Side-chain changes in a minibinder against a DUF3726 domain-containing protein

The target was a DUF3726 domain-containing protein from Gammaproteobacteria.

Target sequence: MIVSHNELTGVVNKAFLGMRRTCGEADIIANMVAGLQMVGLNGIGHFNNAARFLTVEKDCPVDIFTTNDGSLVVDLHGCSLACHLPVVIDYAIEKMVGKKHLTIELKNCHNRWLAYNELVKLAAKGLACKAQWNNGSSPQNTLYILNQGCVSPELFLSDHLDFAESALHDMTIQLSVKSFDIAGYSAGYTRHIKSSELNRALRDTWNDGILVDDAEWETLKQTATALLVENSEQSLKGAGELV

Starting binder sequence: MRFDLDDFELSDNYSLKPLRVRDANGREQLVIIIRYYDPDGELRVLRFRYNADDSDEELEEFRERIRDILRRLR

A model of the two together, with the target as the first chain:
Amino acid sequence: MIVSHNELTGVVNKAFLGMRRTCGEADIIANMVAGLQMVGLNGIGHFNNAARFLTVEKDCPVDIFTTNDGSLVVDLHGCSLACHLPVVIDYAIEKMVGKKHLTIELKNCHNRWLAYNELVKLAAKGLACKAQWNNGSSPQNTLYILNQGCVSPELFLSDHLDFAESALHDMTIQLSVKSFDIAGYSAGYTRHIKSSELNRALRDTWNDGILVDDAEWETLKQTATALLVENSEQSLKGAGELV
Amino acid sequence: MRFDLDDFELSDNYSLKPLRVRDANGREQLVIIIRYYDPDGELRVLRFRYNADDSDEELEEFRERIRDILRRLR
Repeated sequence: MIVSHNELTGVVNKAFLGMRRTCGEADIIANMVAGLQMVGLNGIGHFNNAARFLTVEKDCPVDIFTTNDGSLVVDLHGCSLACHLPVVIDYAIEKMVGKKHLTIELKNCHNRWLAYNELVKLAAKGLACKAQWNNGSSPQNTLYILNQGCVSPELFLSDHLDFAESALHDMTIQLSVKSFDIAGYSAGYTRHIKSSELNRALRDTWNDGILVDDAEWETLKQTATALLVENSEQSLKGAGELV
Repeated sequence: MRFDLDDFELSDNYSLKPLRVRDANGREQLVIIIRYYDPDGELRVLRFRYNADDSDEELEEFRERIRDILRRLR
């Protein structure tokens, strides 16, 4: 079916706030989902997968280890990255002052596709980004390259690479003041989604409305409705309980 | 590091995210990031830092700064 940008972000916002999470995060999460959905990368599906983590996780401290080389090793303790990546990136940008590059190694996290739009924001600020992660299923590996001033990344997908990868729930992000070379990666990956294809999808979606999968959309709406109904019944029980 | 979120009265009107940072020399820092919407609907971000080498008095001042902000955002 087709929905508007306001419909999409509104329903994601309601679903997120109903998870007892704060309003300071809701717009960022809604934009994470919309950024993927606007280019046809199933943002709603990634949010639906994240919801089971977001409903039960607590805001535990994120552990950051700064290596001698200046890299950041970040332990997310099995949480979704959705609520934590913005603050990790914020810290990383401050540590990058006076440097030409910084590597972030995210450990023990889920929902790595939700990083998509946060990296776009960095390119708008003049940083090049290269990110890699293992999806745990086909396509097994994703390489994301977004150079300065670009609005869409180059995405390289493979089912056959990174045999030495030991951590399924990790993600590497490299930030640089210089552009990454794109031409050398085509031989290592089986599919290349070009930035021009993502740019065309973005324009088409703004013109034609947002295509959503009916099943994923229904799941999202059920999440928003069920959490609100449960909160409303609990509130009525507390206030209307026969005391 | 002696920072426990259970020491604060939290509300749903803001987000509070602690980062526990350690370097290769064993130095520790706590970074608290608070995100909220102001009355105009704009997202605001506050950043607080505490170094583990700081005194107990500085830790208590840090906690009081956090408590003061959380009271205002309630």

All structures, and all gains, losses and neutral effects reported here, are computational estimates rather than measurements.

Design 1 introduced D12→A + A24→M into the starting binder, which served as the first reference. Binder D12 had grazed target T22 and C23, while A24 had a backbone hydrogen bond to target T66 and lay against N68. The predicted effect was neutral, and neither change was kept. A12 formed a backbone hydrogen bond with target C23, and M24 reached F65, T67 and N68 without the bond to T66, so gains and losses may have cancelled.

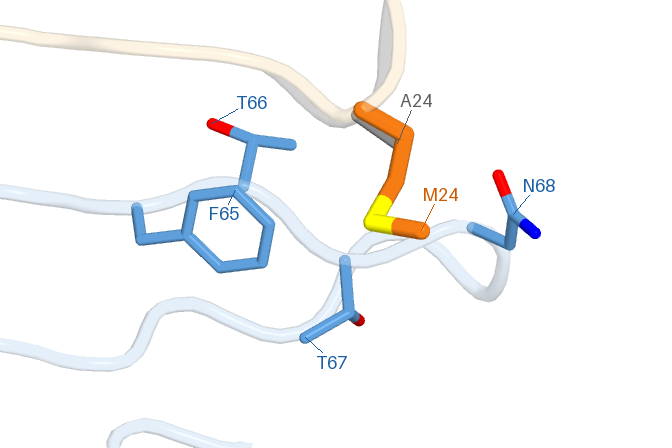
A24→M beside target F65, T66, T67 and N68, with the old side chain in gray, the new one in orange and target residues in blue. Here and below, any dashes link polar atoms that lie close in one sampled model; the description keeps to bonds found in a majority of the models.

Design 2 carried N13→K + S15→V. Binder N13 had only brushed target C23, and S15, on the first strand, had rested against target E25. This design was predicted to bind better and became the reference. K13 made no lasting contact, whereas V15 covered target G24 as well as E25. Binder L5, R35 and R47 also gained contacts with target D59, V87 and D90, respectively. Valine suits a strand and offers more nonpolar surface than serine, a plausible source of the gain, although the changes were not separated.

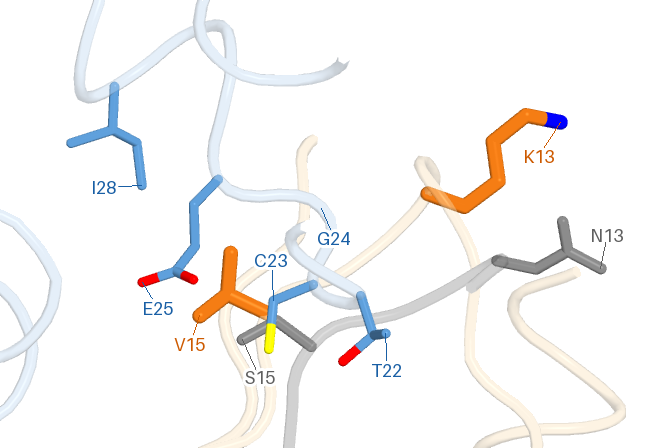
S15→V and N13→K with target T22, C23, G24, E25 and I28.

Design 3 combined S11→L + R47→F. Binder S11 had lain at the fringe of target G24; R47, on the third strand, had hydrogen-bonded to the backbone of target D90 and leaned on E94. The pair came out level in the prediction and was not retained. L11 found no steady partner. F47 lay across target D90, Y91 and E94, but the hydrogen bond was gone and binder I33 lost contact with D90, which may have offset the new packing.

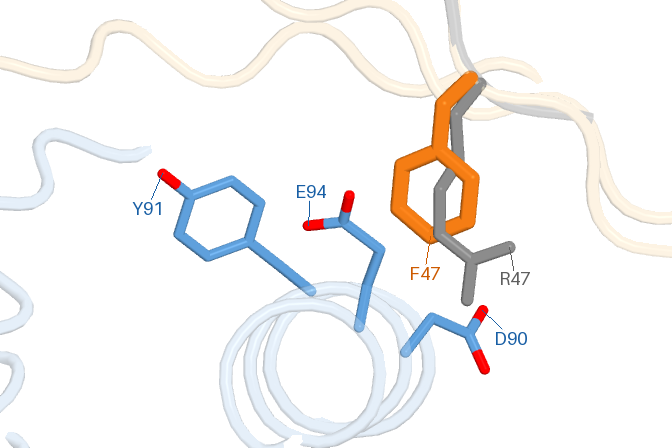
R47→F next to target D90, Y91 and E94.

In design 4, the changes were Y14→F + V45→A. Binder Y14 had made only marginal contact with target G24, while V45 had sat against target D90. The design underperformed in silico and was dropped. F14 remained peripheral, A45 scarcely reached D90, and binder I33 and R35 lost packing on the target helix bearing V87, D90 and Y91. Shortening residue 45 probably loosened this patch, though the missing tyrosine hydroxyl may also have mattered.

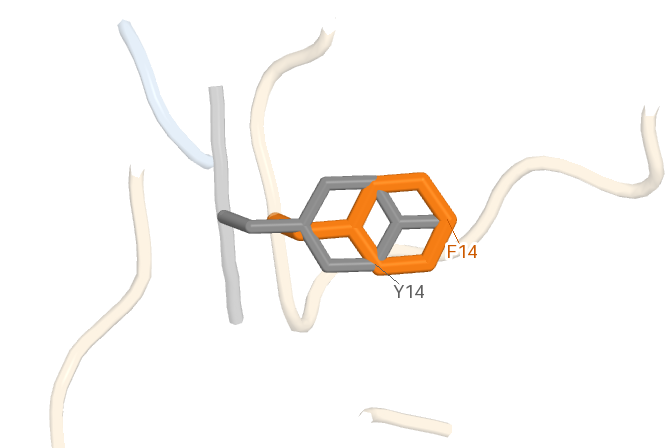
Y14→F, with no target residue near enough to be drawn.

Design 5 brought together P18→Q + I32→V + I34→V + R47→F. Binder P18 had rested on target P61 and shared a backbone hydrogen bond with V62. I32 and I34 had no regular target contact, and R47 had engaged target D90 and E94. The set came out ahead in the prediction, and all four changes passed into the new reference. Q18 kept the proline's contacts, both valines stayed off the interface, and F47 spread over target D90, Y91 and E94. An aromatic ring suits Y91 and the aliphatic parts of its acidic neighbors. However, R47→F had brought no net gain in design 3, so subtler adjustments within the binder's sheet may have contributed.

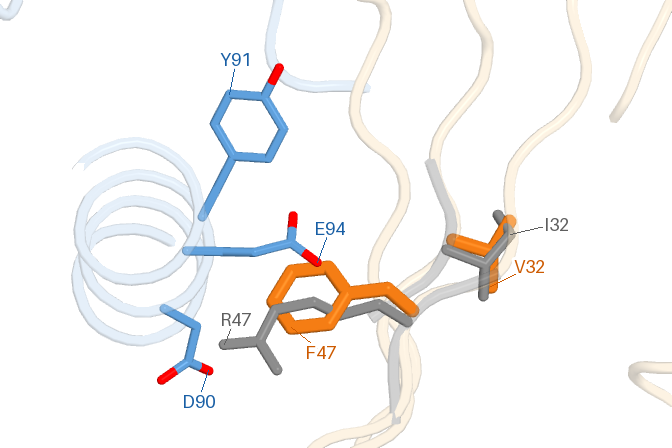
R47→F and I32→V, shown with target D90, Y91 and E94.

Design 6 tested L5→E + D12→K + Q18→E + I33→V. Binder L5 had no steady partner in the reference, D12 touched target C23, Q18 met P61 and V62, and I33 contacted V87. The combination was predicted to destabilize the complex and was discarded. E18 and V33 preserved their contacts and E5 made none, but K12 drew back from C23. Binder L10 and V21 also lost target T22 and I64, respectively. Added negative charge near target D59 and D63 could have been unfavorable, as could the weaker loop contacts.

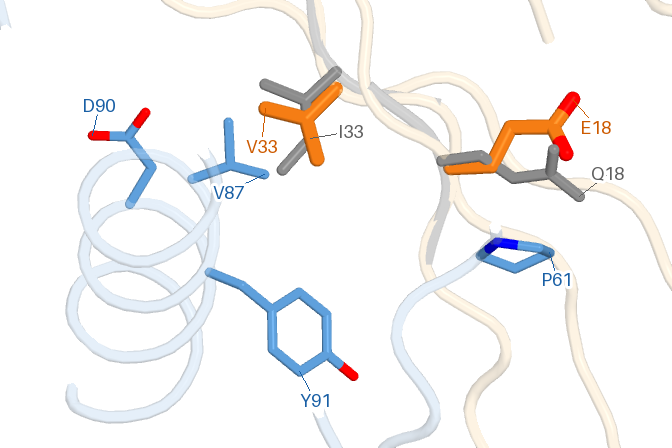
Q18→E and I33→V with target P61, V87, D90 and Y91.

Design 7 paired R22→I + I33→V. Binder R22 had made backbone hydrogen bonds to target I64 and T66 and lain against F65, while I33 had touched V87. No clear difference was predicted, and the reference stood. Both new residues reproduced these contacts, although binder R20 and L10 lost some packing. Position 22 pairs with the target strand through its main chain, which probably explains why the arginine was dispensable.

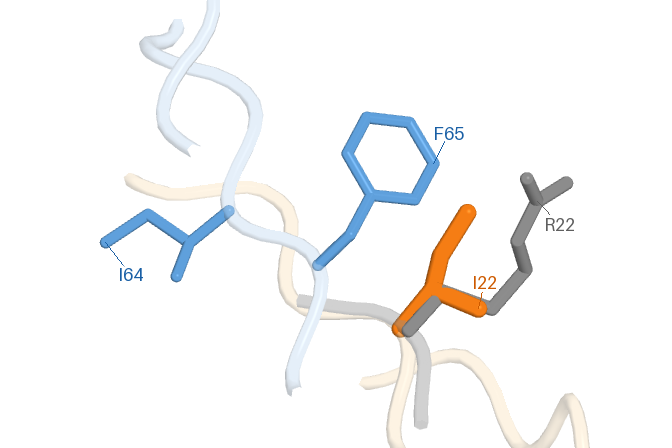
R22→I alongside target I64 and F65.

Design 8 consisted of I33→V + D53→S. Binder I33 had contacted target V87, and D53 lay in a loop off the interface. It performed on a par with the reference in silico and was not adopted. V33 still reached V87, which gained a contact from binder L19 and lost one from R35, and S53 touched nothing on the target. The smaller branched side chain appeared sufficient at position 33.

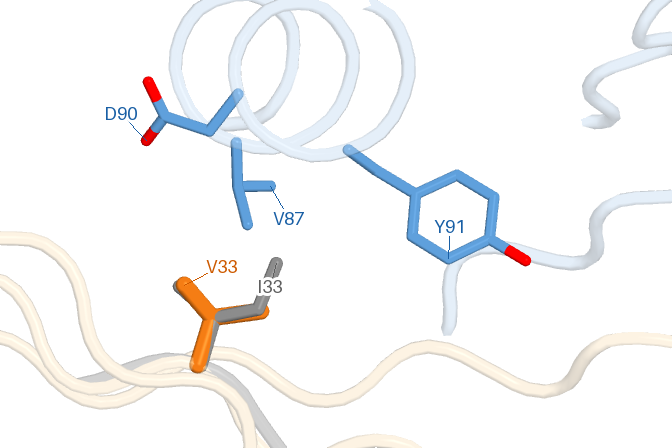
I33→V near target V87, D90 and Y91.

Design 9 contained D12→Y + L19→A + R22→M + F47→Y. In the reference, binder D12 touched target C23, L19 nestled among V62, I64 and Y91, R22 paired with the target strand, and F47 covered D90, Y91 and E94. This design was predicted to bind far worse and was rejected. The binder settled in a different position, with A19 retaining only I64, Y47 only E94, and Y12 hardly meeting C23; M22 kept the strand pairing. The likeliest cause was lost hydrophobic packing around target Y91, from which both positions 19 and 47 had withdrawn.

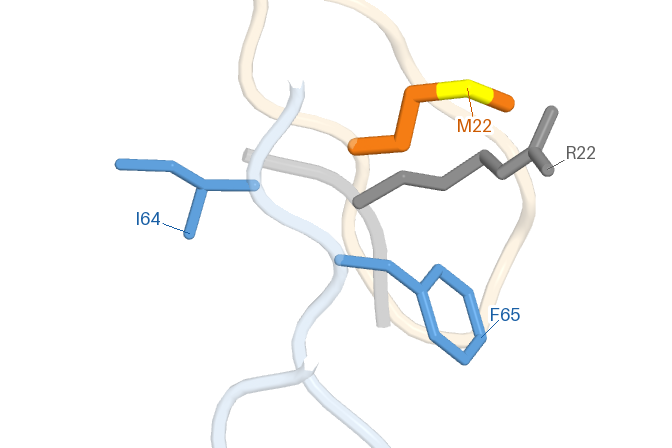
R22→M beside target I64 and F65.

Design 10 comprised V21→F + A24→M + V45→Y + F47→R. Binder V21 had fitted against target I64 and Y91, A24 against T66 and N68, V45 against D90, and F47 against D90, Y91 and E94. The predicted effect was strongly negative, and nothing was kept. F21 held the same partners, Y45 added V87, and R47 formed salt bridges to D90 and E94 but left Y91. M24 made only glancing contacts, and binder R35 lost both V87 and its salt bridge to D90. The larger aromatic groups may have crowded the interface, and the new ion pairs did not appear to compensate.

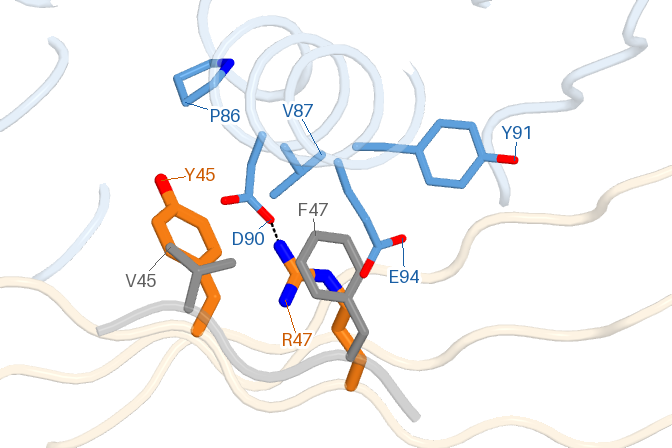
F47→R and V45→Y with target P86, V87, D90, Y91 and E94.

Design 11 made the conservative changes L16→I + R20→K. Binder L16 had no stable target contact; R20 had lain along target P61 and D63, with a salt bridge to D63 and backbone hydrogen bonds to V62 and I64. Predicted binding was essentially unchanged, and the reference remained. I16 just reached target D59, and K20 kept only the backbone bonds, suggesting that strand pairing mattered more here than the salt bridge.

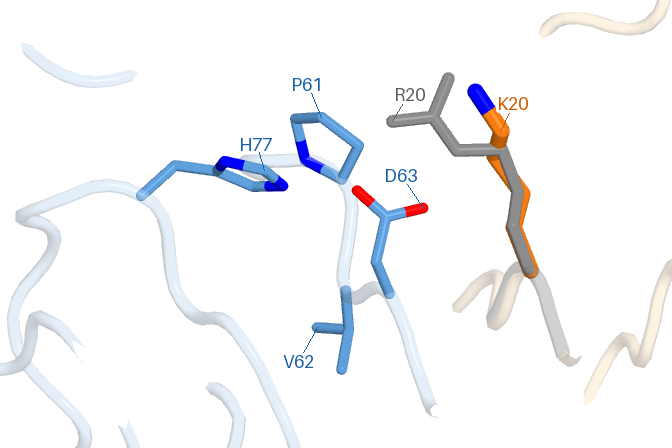
R20→K opposite target P61, V62, D63 and H77.

In design 12, I33→Y + R35→S altered the second strand. Both binder residues had touched target V87, and R35 had also formed a salt bridge with D90. The design came out neither ahead nor behind in the prediction and was set aside. S35 left the interface, but Y33 lay against V87 and D90 and hydrogen-bonded to D90. The tyrosine seemed to take over the arginine's role, supplying both nonpolar surface and a donor for the carboxylate.

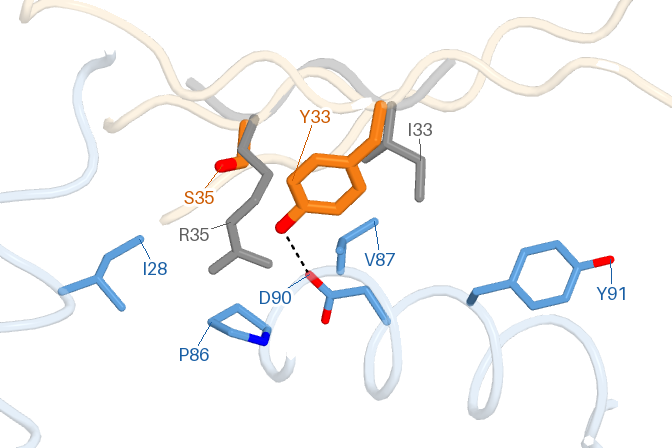
I33→Y and R35→S with target I28, P86, V87, D90 and Y91.

Design 13 joined R20→F + V31→A. Binder R20 had engaged the target strand from P61 to I64, including the charge of D63, and V31 had skimmed target Y91. The pair came out behind in the prediction and was not kept. F20 preserved the backbone bonds and the P61 contact but lost D63, while A31 no longer reached the target. Since K20 had also lacked the salt bridge, more plausible causes were the loss of positive charge near an acidic surface or reduced cover around Y91.

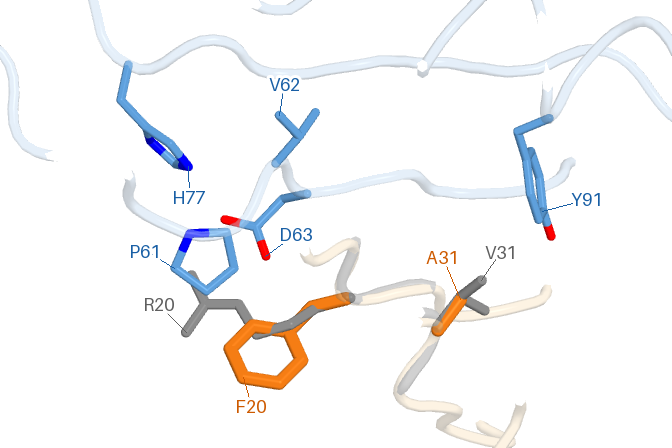
R20→F and V31→A with target P61, V62, D63, H77 and Y91.

Design 14 carried V21→A + R22→L + R35→Q + F47→M. Binder V21 had touched target I64 and Y91, R22 had paired with the target strand, R35 had met V87 and D90, and F47 had spanned D90, Y91 and E94. It underperformed by a wide margin in silico and was discarded. A21 lost I64, and Q35 was left with only a hydrogen bond to D90, whereas L22 and M47 kept their predecessors' partners. Thinner packing on I64 and V87 probably contributed, and flexible methionine may have been a poor substitute for a flat ring.

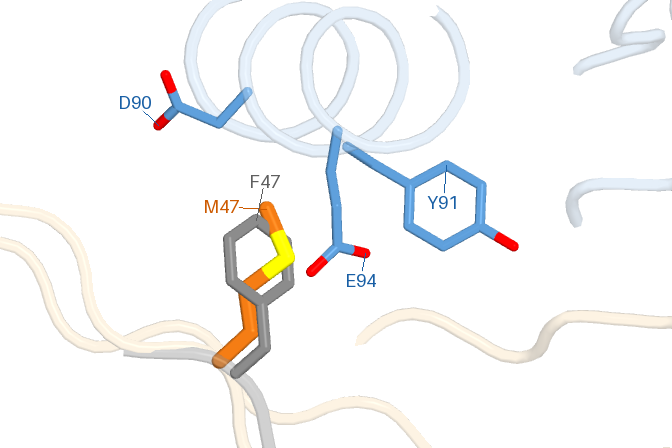
F47→M against target D90, Y91 and E94.

Design 15 introduced L5→E + I69→L, at binder loop and helix positions that had no steady target contact. The predicted effect was negligible, and the reference was retained. E5 only grazed target K58, L69 stayed clear of the target, and binder K17 picked up H84. The neutral result suggested that L5→E was not, by itself, the problem in design 6.

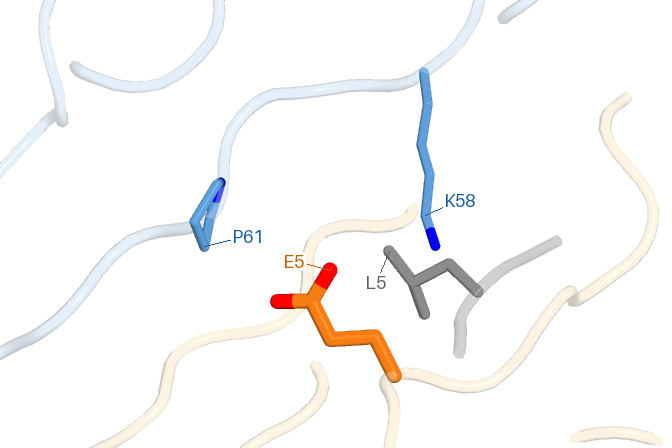
L5→E near target K58 and P61, with the old binder superimposed on the new pose.

Design 16 combined K17→F + F47→K. Binder K17, though close to the like charge of target R21, had formed salt bridges with E25 and D59, hydrogen-bonded to the C83 backbone and touched V87. F47 had covered target D90, Y91 and E94. The design was predicted to bind worse and was dropped. F17 rested on E25 and V87 without the polar bonds, and K47 made only a salt bridge to E94. Both sites probably suffered, with a ring placed between acidic residues and a charge replacing the cover on Y91.

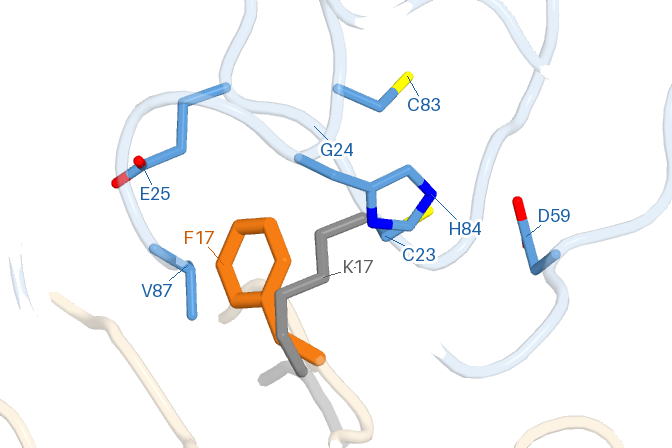
K17→F among target C23, G24, E25, D59, C83, H84 and V87.

Design 17 tested R35→L + F47→L. Binder R35 had touched target V87 and paired with the charge of D90, and F47 had lain over D90, Y91 and E94. The changes were predicted to destabilize the complex severely and were rejected. L35 kept only V87, while L47 hardly reached Y91 or E94. Unlike in design 12, no residue stepped in to bond with D90, and this loss together with the shorter reach at position 47 could explain the decline.

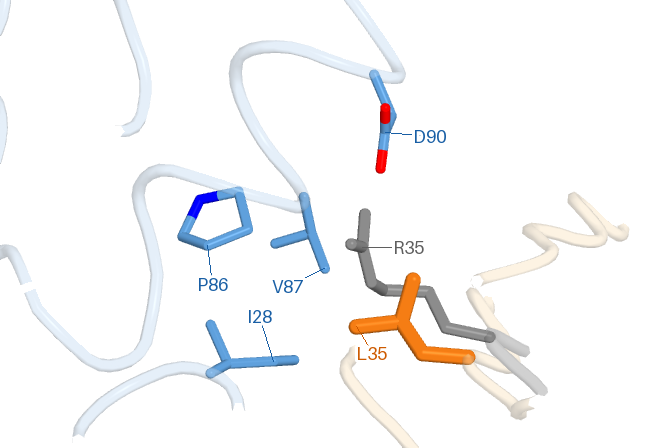
R35→L with target I28, P86, V87 and D90.

Design 18 contained D12→S + Q18→P + R49→Y + L59→F. Binder D12 had touched target C23, Q18 had met P61 and V62, R49 had formed a salt bridge with E94, and L59 lay off the interface. The design matched the reference in silico and was not adopted. S12 and P18 kept the same contacts, F59 made none, and Y49 only brushed target E94 and K95. Neither glutamine at position 18 nor the salt bridge from position 49 appeared essential, although new packing by binder L5, V31 and R35 may have masked a cost.

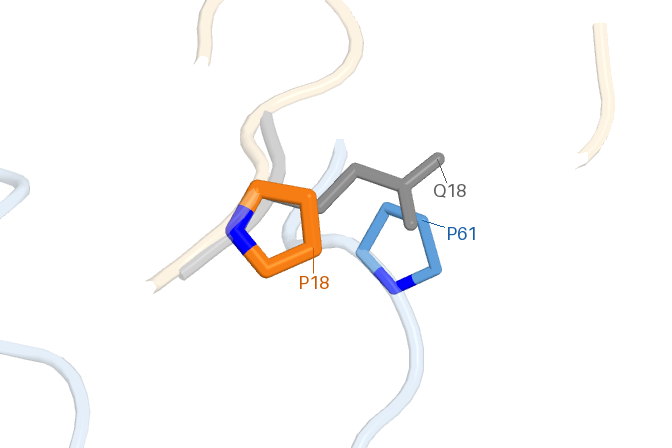
Q18→P beside target P61.

The best design overall was design 5, which carried N13→K + S15→V + P18→Q + I32→V + I34→V + R47→F and was predicted to bind far better than the starting binder.

Final binder sequence: MRFDLDDFELSDKYVLKQLRVRDANGREQLVVIVRYYDPDGELRVLFFRYNADDSDEELEEFRERIRDILRRLR

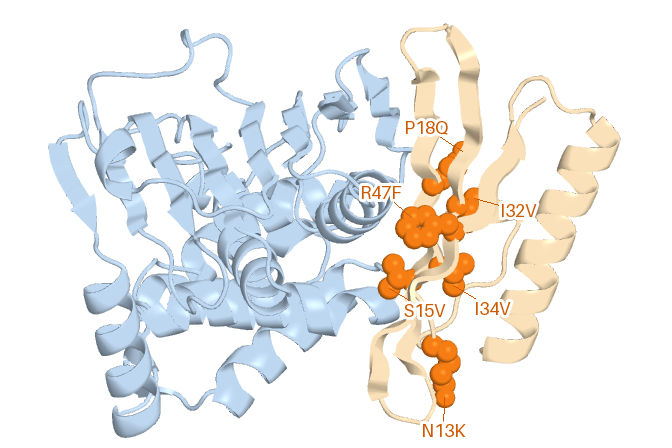
The final complex, with the target in pale blue, the binder in pale orange and side chains that differ from the start as orange spheres.

Overall, the predictions favored a binder whose residues 18 to 24 paired through their backbone with target V62, I64 and T66, with side chains fairly free to vary at positions 18 and 22. Beside this strand, they favored medium-sized hydrophobic residues, L19 and V21, against target I64 and Y91, and phenylalanine at 47 over D90, Y91 and E94. Every design that replaced F47 fell behind, though each also carried other changes. Valine at 15 and 45 and isoleucine or valine at 33 completed the packing.

The preferred polar features were lysine at 17 between target E25 and D59, a basic residue at 20 near D63, and a partner for D90, either R35 or Y33. The predictions argued against trimming positions 19, 21 or 45 to alanine, enlarging 21 and 45 together, putting aromatic rings at 17 or 20, or trading the ring at 47 for a salt bridge. Because changes were always made in groups, these preferences for individual positions remain inferences.